# Interface mutations in a minibinder directed at HisH

The starting design was a 63-residue minibinder that laid two helices against bacterial HisH, a subunit of imidazole glycerol phosphate synthase.

Target sequence: MNQNKVAIIDYGMGNLRSVANAFASLKYPAFITKKPEDLYQASHIVLPGVGAFGDGIKNLQAAGWVNILEKEVIENGKPFLGICLGMQLLATAGTEHGFHKGLNWIPGTVKRLETNESYIRVPHIGWNDVHFLNKDDLYIGLGDSQVFYFVHSYVFYPEDTSIVCGVTSHGLEFISSIQKGNIYATQFHPEKSQKSGLKVLKNFIDSKIKDNA

Starting design: NQTPEDREFRKGLMATAIREVKEELPTLPKAERERYKNSEGFYMSLIIRMALELQKEFKEAQQ

Binder helix 3 crossed the target strands bearing Tyr157, Val167 and Glu173 to Ile175. Binder helix 1 lay against the target loop from Leu133 to Asp136 and reached target Thr161. All structures and binding outcomes were predictions from a modeled interface, not measurements. Each variant was built on, and compared with, the best design so far, termed the baseline.

## The target loops and the middle of helix 3

The first variant changed glutamine 2 to arginine and phenylalanine 42 to valine. Gln2 had hydrogen-bonded to target Asp136, and Phe42 had rested against target Asn116 and Leu172. Computed binding stayed about level. Arg2 lost the hydrogen bond and sat near the like charge of target Lys135, while Val42 kept only Leu172. A new backbone hydrogen bond from binder Gly41 to target Glu114 may have compensated.

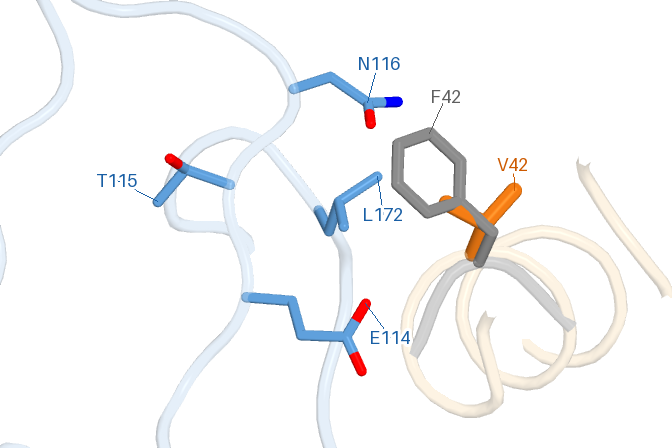
Phenylalanine 42 to valine beside target Asn116 and Leu172, with the old side chain gray, the new one orange and target residues blue. Throughout, dashed lines are the polar contacts of just the one model drawn; the description keeps to bonds found in a majority of the models.

Serine 45 to asparagine was paired with alanine 51 to phenylalanine. Ser45 had contacted target Leu172 and hydrogen-bonded to both backbone and side chain of target Glu173, whereas Ala51 had grazed target Leu133. The pair was predicted to impair binding severely. No reliable bound structure emerged; either larger side chain might have crowded the interface.

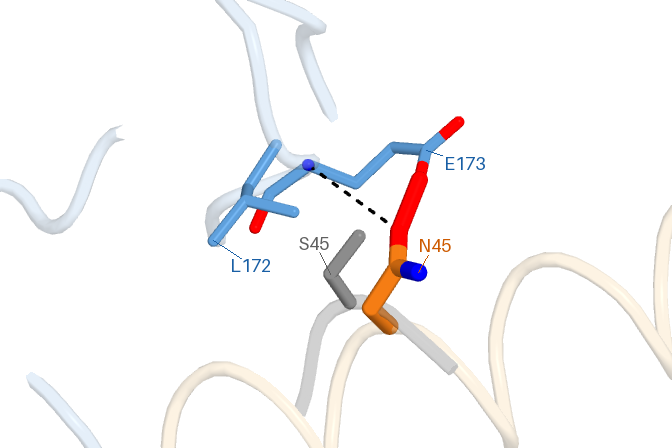
Serine 45 to asparagine, with target Leu172 and Glu173.

Mutating leucine 13 to asparagine replaced a side chain that had leaned on target Leu133. Predicted binding was essentially unchanged. Asn13 only brushed Leu133, while binder Arg10 moved its salt bridge from target Asp136 to Asp144 and hydrogen-bonded to the backbone of target Phe132. The leucine contact appeared dispensable.

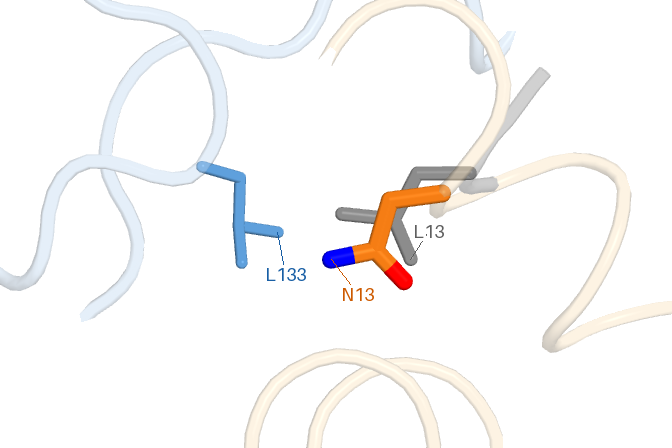
Leucine 13 to asparagine, next to target Leu133.

Another variant combined leucine 13 to methionine, at the same Leu133 contact, with glycine 41 to phenylalanine. Gly41 had lain just within reach of target Glu114, Tyr157, Leu172 and Glu173. Computed binding went down sharply, and the binder could not be placed with confidence. Since position 13 had tolerated asparagine, the likelier cause was an aromatic ring where helix 3 approached the target closely.

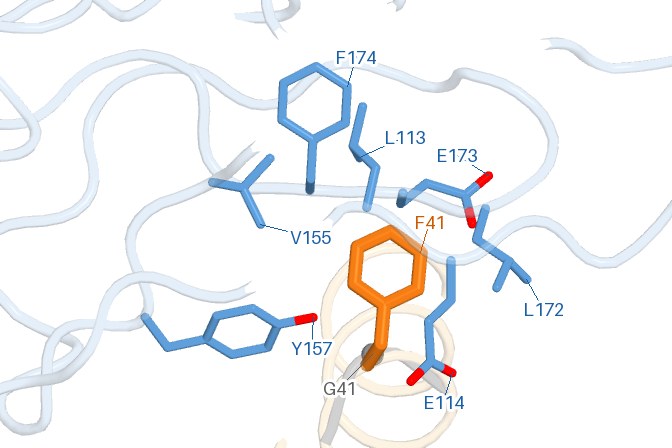
Glycine 41 to phenylalanine among target Glu114, Tyr157, Leu172 and Glu173.

Arginine 7 to histidine came with leucine 13 to valine, altering a marginal contact with target Asp136 and the packing against target Leu133, respectively. The variant was predicted to bind about as well as the baseline. His7 hydrogen-bonded to Asp136 and Val13 retained Leu133. Binder Arg10 again left Asp136 for target Phe132 and Asp144, approaching the positive Lys135, so gains and losses may have balanced.

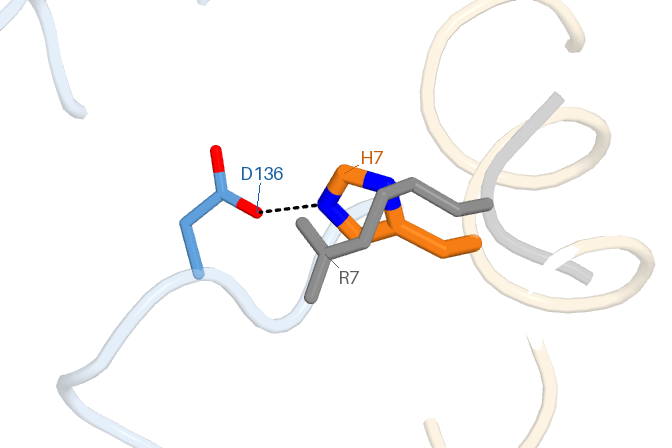
Arginine 7 to histidine, with target Asp136.

Isoleucine 18 to serine shortened a side chain that had touched target Thr161. Expected affinity scarcely moved. Ser18 made no lasting contact, while binder Met14 gained one with target Val164, which perhaps covered a small loss.

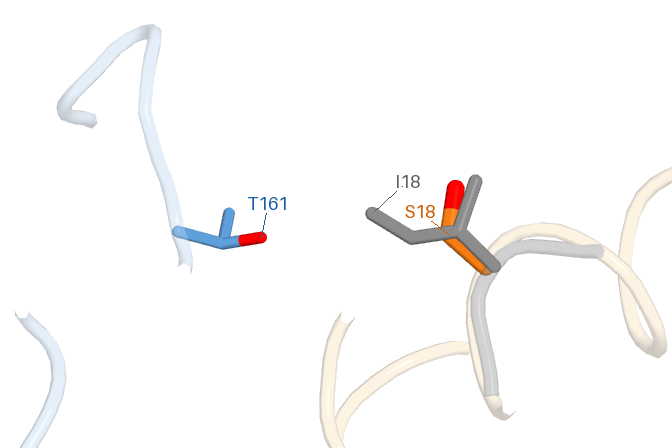
Isoleucine 18 to serine, near target Thr161.

## Helix 3 along the target strands

Glycine 41 to isoleucine was combined with leucine 52 to asparagine. Gly41 had skimmed the target around Tyr157 and Leu172, and Leu52 had packed against target His131 and Val167. This variant was predicted to bind far worse and yielded no dependable pose. Crowding at position 41 was again plausible, although the loss of leucine packing could not be separated from it.

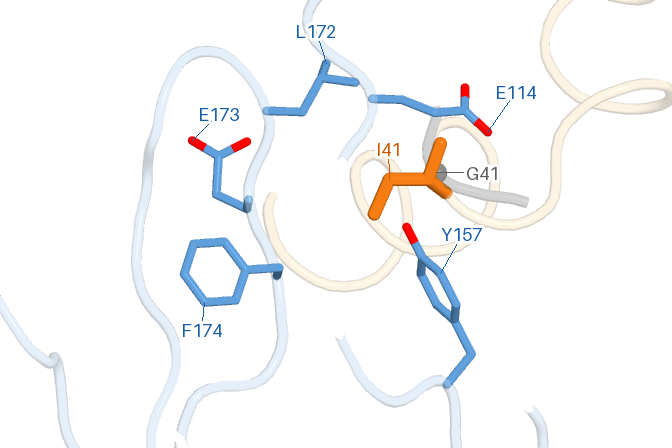
Glycine 41 to isoleucine, overlaid on the baseline pose with target Glu114, Tyr157 and Leu172.

Phenylalanine 42 to tyrosine added a hydroxyl to the ring lying against target Asn116 and Leu172. Computed binding held roughly steady, and Tyr42 kept both contacts. Together with the earlier valine, this suggested a position tolerant of different sizes.

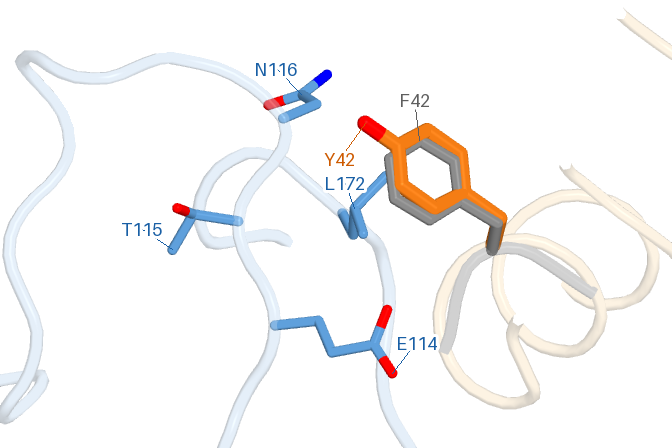
Phenylalanine 42 to tyrosine, beside target Asn116 and Leu172.

Glycine 41 to phenylalanine recurred, now with arginine 49 to threonine. In contrast to the glancing contacts of Gly41, Arg49 had formed a salt bridge with target Glu173 and a hydrogen bond to the backbone of target Gly171. The mutations were expected to reduce affinity greatly. No trustworthy complex was obtained. Losing the arginine may have contributed, but all three variants that enlarged residue 41 had fared alike, pointing to a lack of room there.

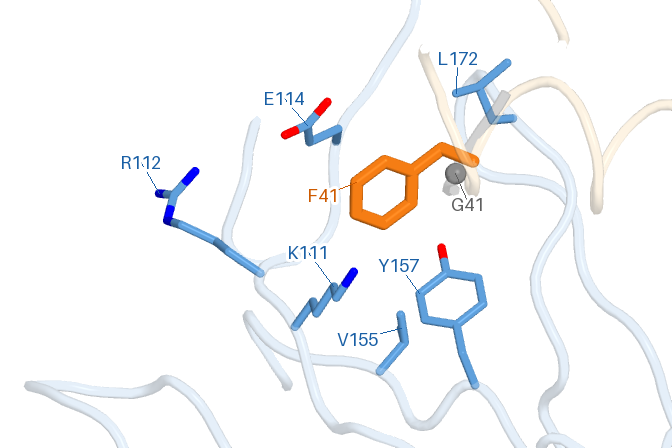
Glycine 41 to phenylalanine, with target Lys111, Glu114, Tyr157 and Leu172.

Isoleucine 48 to arginine altered a residue nestled against target Val167, Glu173 and Phe174. On its own, it was predicted to diminish binding drastically, leaving the pose uncertain. A long, charged side chain probably could neither fit this largely nonpolar patch nor stay hydrated within it.

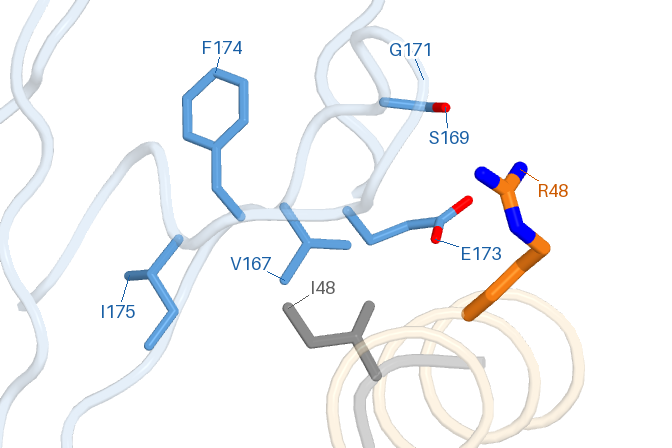
Isoleucine 48 to arginine, overlaid on the baseline pose with target Val167, Glu173 and Phe174.

Arginine 7 to leucine accompanied leucine 52 to lysine. Arg7 had lightly touched target Asp136, and Leu52 had covered target His131 and Val167. Little change in binding was predicted. Leu7 made no stable contact, while Lys52 kept His131 and formed a salt bridge with target Glu173, and binder Gln55 met target Leu133. However, Glu173 lost its salt bridge to binder Arg49 and its side-chain hydrogen bond to binder Ser45, so the lysine seemed merely to exchange one set of interactions for another.

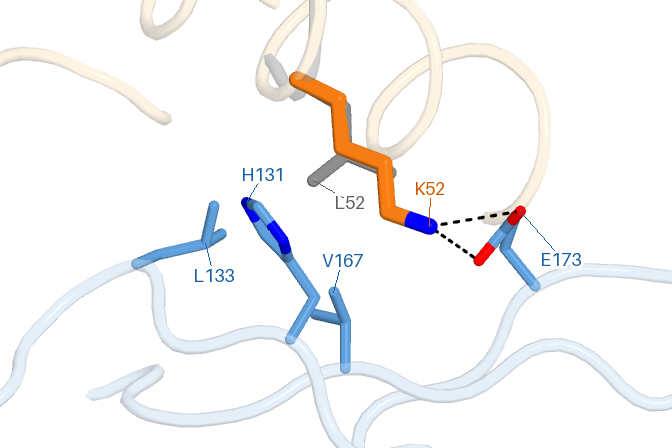
Leucine 52 to lysine, with target His131, Val167 and Glu173.

Glutamate 40 to isoleucine was tested with glutamine 55 to leucine. Glu40 had made a salt bridge with target Lys111 and lain against target Tyr157; Gln55 had hydrogen-bonded to the backbone of target Phe132. Computed binding went down steeply, with no credible placement of the binder. Polar groups had been removed from both ends of the helix, and this variant alone could not show which mattered.

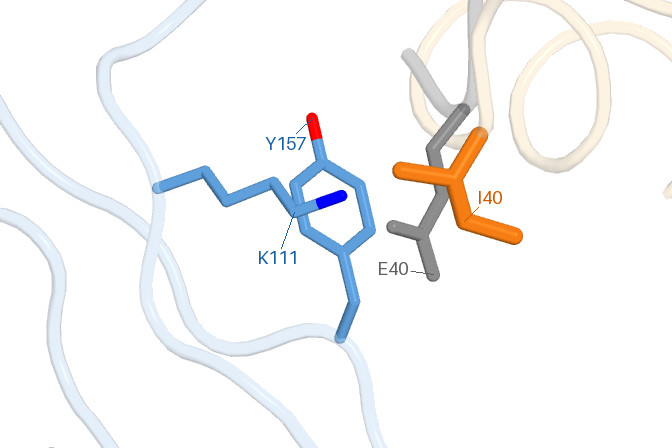
Glutamate 40 to isoleucine, overlaid on the baseline pose with target Lys111 and Tyr157.

Isoleucine 48 to tryptophan and leucine 52 to alanine changed both residues that had packed around target Val167. Much worse binding was predicted, and the pose was unresolved. Tryptophan may have been too bulky for the isoleucine site, alanine too short to replace leucine, or both.

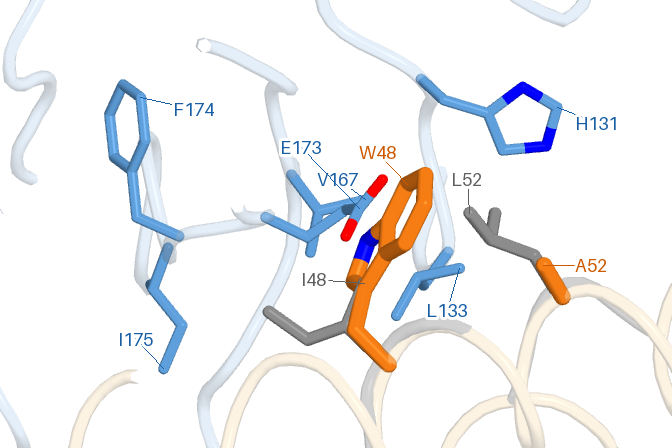
Isoleucine 48 to tryptophan and leucine 52 to alanine, overlaid on the baseline pose with target His131, Val167 and Phe174.

## The edge around target Phe132 and Lys135

Glutamine 55 to leucine was then made alone in the baseline, still the starting design, removing the hydrogen bond to target Phe132. It was predicted to improve binding and was carried forward. Leu55 only grazed target Phe132 and Leu133. Binder Arg7 settled against target Asp136, while binder Arg10 left that residue for the Phe132 backbone, close to target Lys135. Leucine may have been cheaper to shield from water than glutamine, but the contacts did not clearly explain the gain. The result also implicated the Glu40 mutation in the earlier loss seen with Leu55.

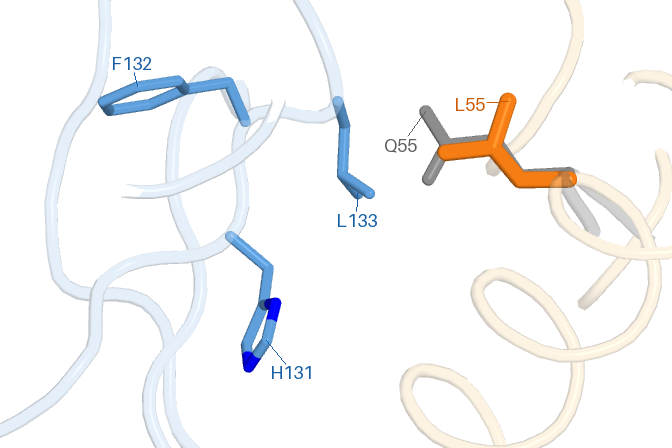
Glutamine 55 to leucine, with target His131, Phe132 and Leu133.

On this new baseline, aspartate 6 to glutamate and glutamate 23 to lysine changed two helix 1 residues that had lacked persistent target contacts. Together they were predicted to boost binding, and both were kept. Glu6 formed a salt bridge with target Lys135, though near the like charge of target Asp144, and binder Lys59 now also lay near Lys135. Lys23 still had no steady partner. The longer reach of glutamate offered a plausible explanation, but an effect of the charge reversal at position 23 could not be excluded.

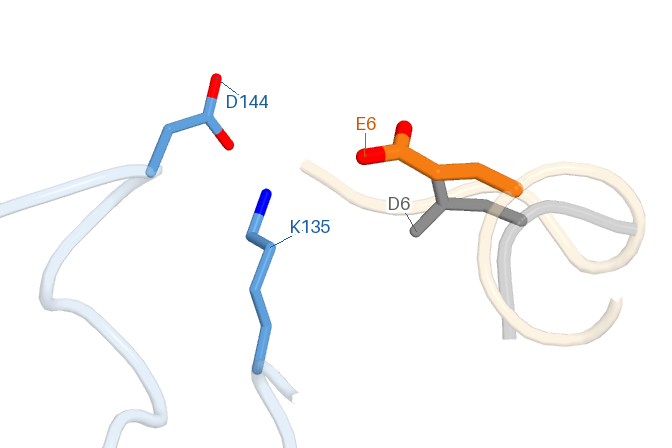
Aspartate 6 to glutamate, with target Lys135 and Asp144.

## The interface as a whole

The best design carried Glu6, Lys23 and Leu55. It was predicted to bind far better than the starting design, through a confidently modeled interface.

Final design: NQTPEEREFRKGLMATAIREVKKELPTLPKAERERYKNSEGFYMSLIIRMALELLKEFKEAQQ

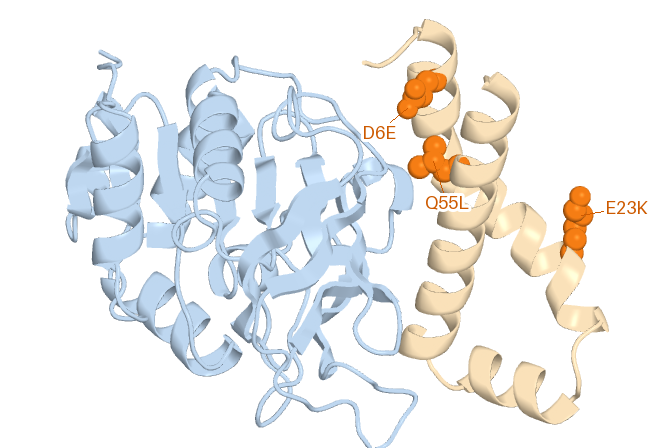
The final complex, with the target pale blue, the binder pale orange and side chains differing from the start as orange spheres.

The predictions favored a closely fitted helix 3, with a medium-sized aliphatic residue at binder position 48 against target Val167 and Phe174, glutamate at 40 facing target Lys111, and probably glycine at 41. Binder Ser45 and Arg49 supplied polar contacts to target Glu173, although neither was mutated alone, and binder Met14 and Met44 provided nonpolar packing that was never varied. At the edge, the predictions preferred leucine to glutamine at 55, and favored Glu6 together with Lys23. Binder positions 2, 7, 13, 18 and 42 accepted substitutions, and 52 accepted the long side chain of lysine. The changes to avoid, by these predictions, were arginine at 48 and loss of the glutamate at 40 and, on the less direct evidence of paired mutations, added bulk at 41 or 48, or at 45 and 51 together.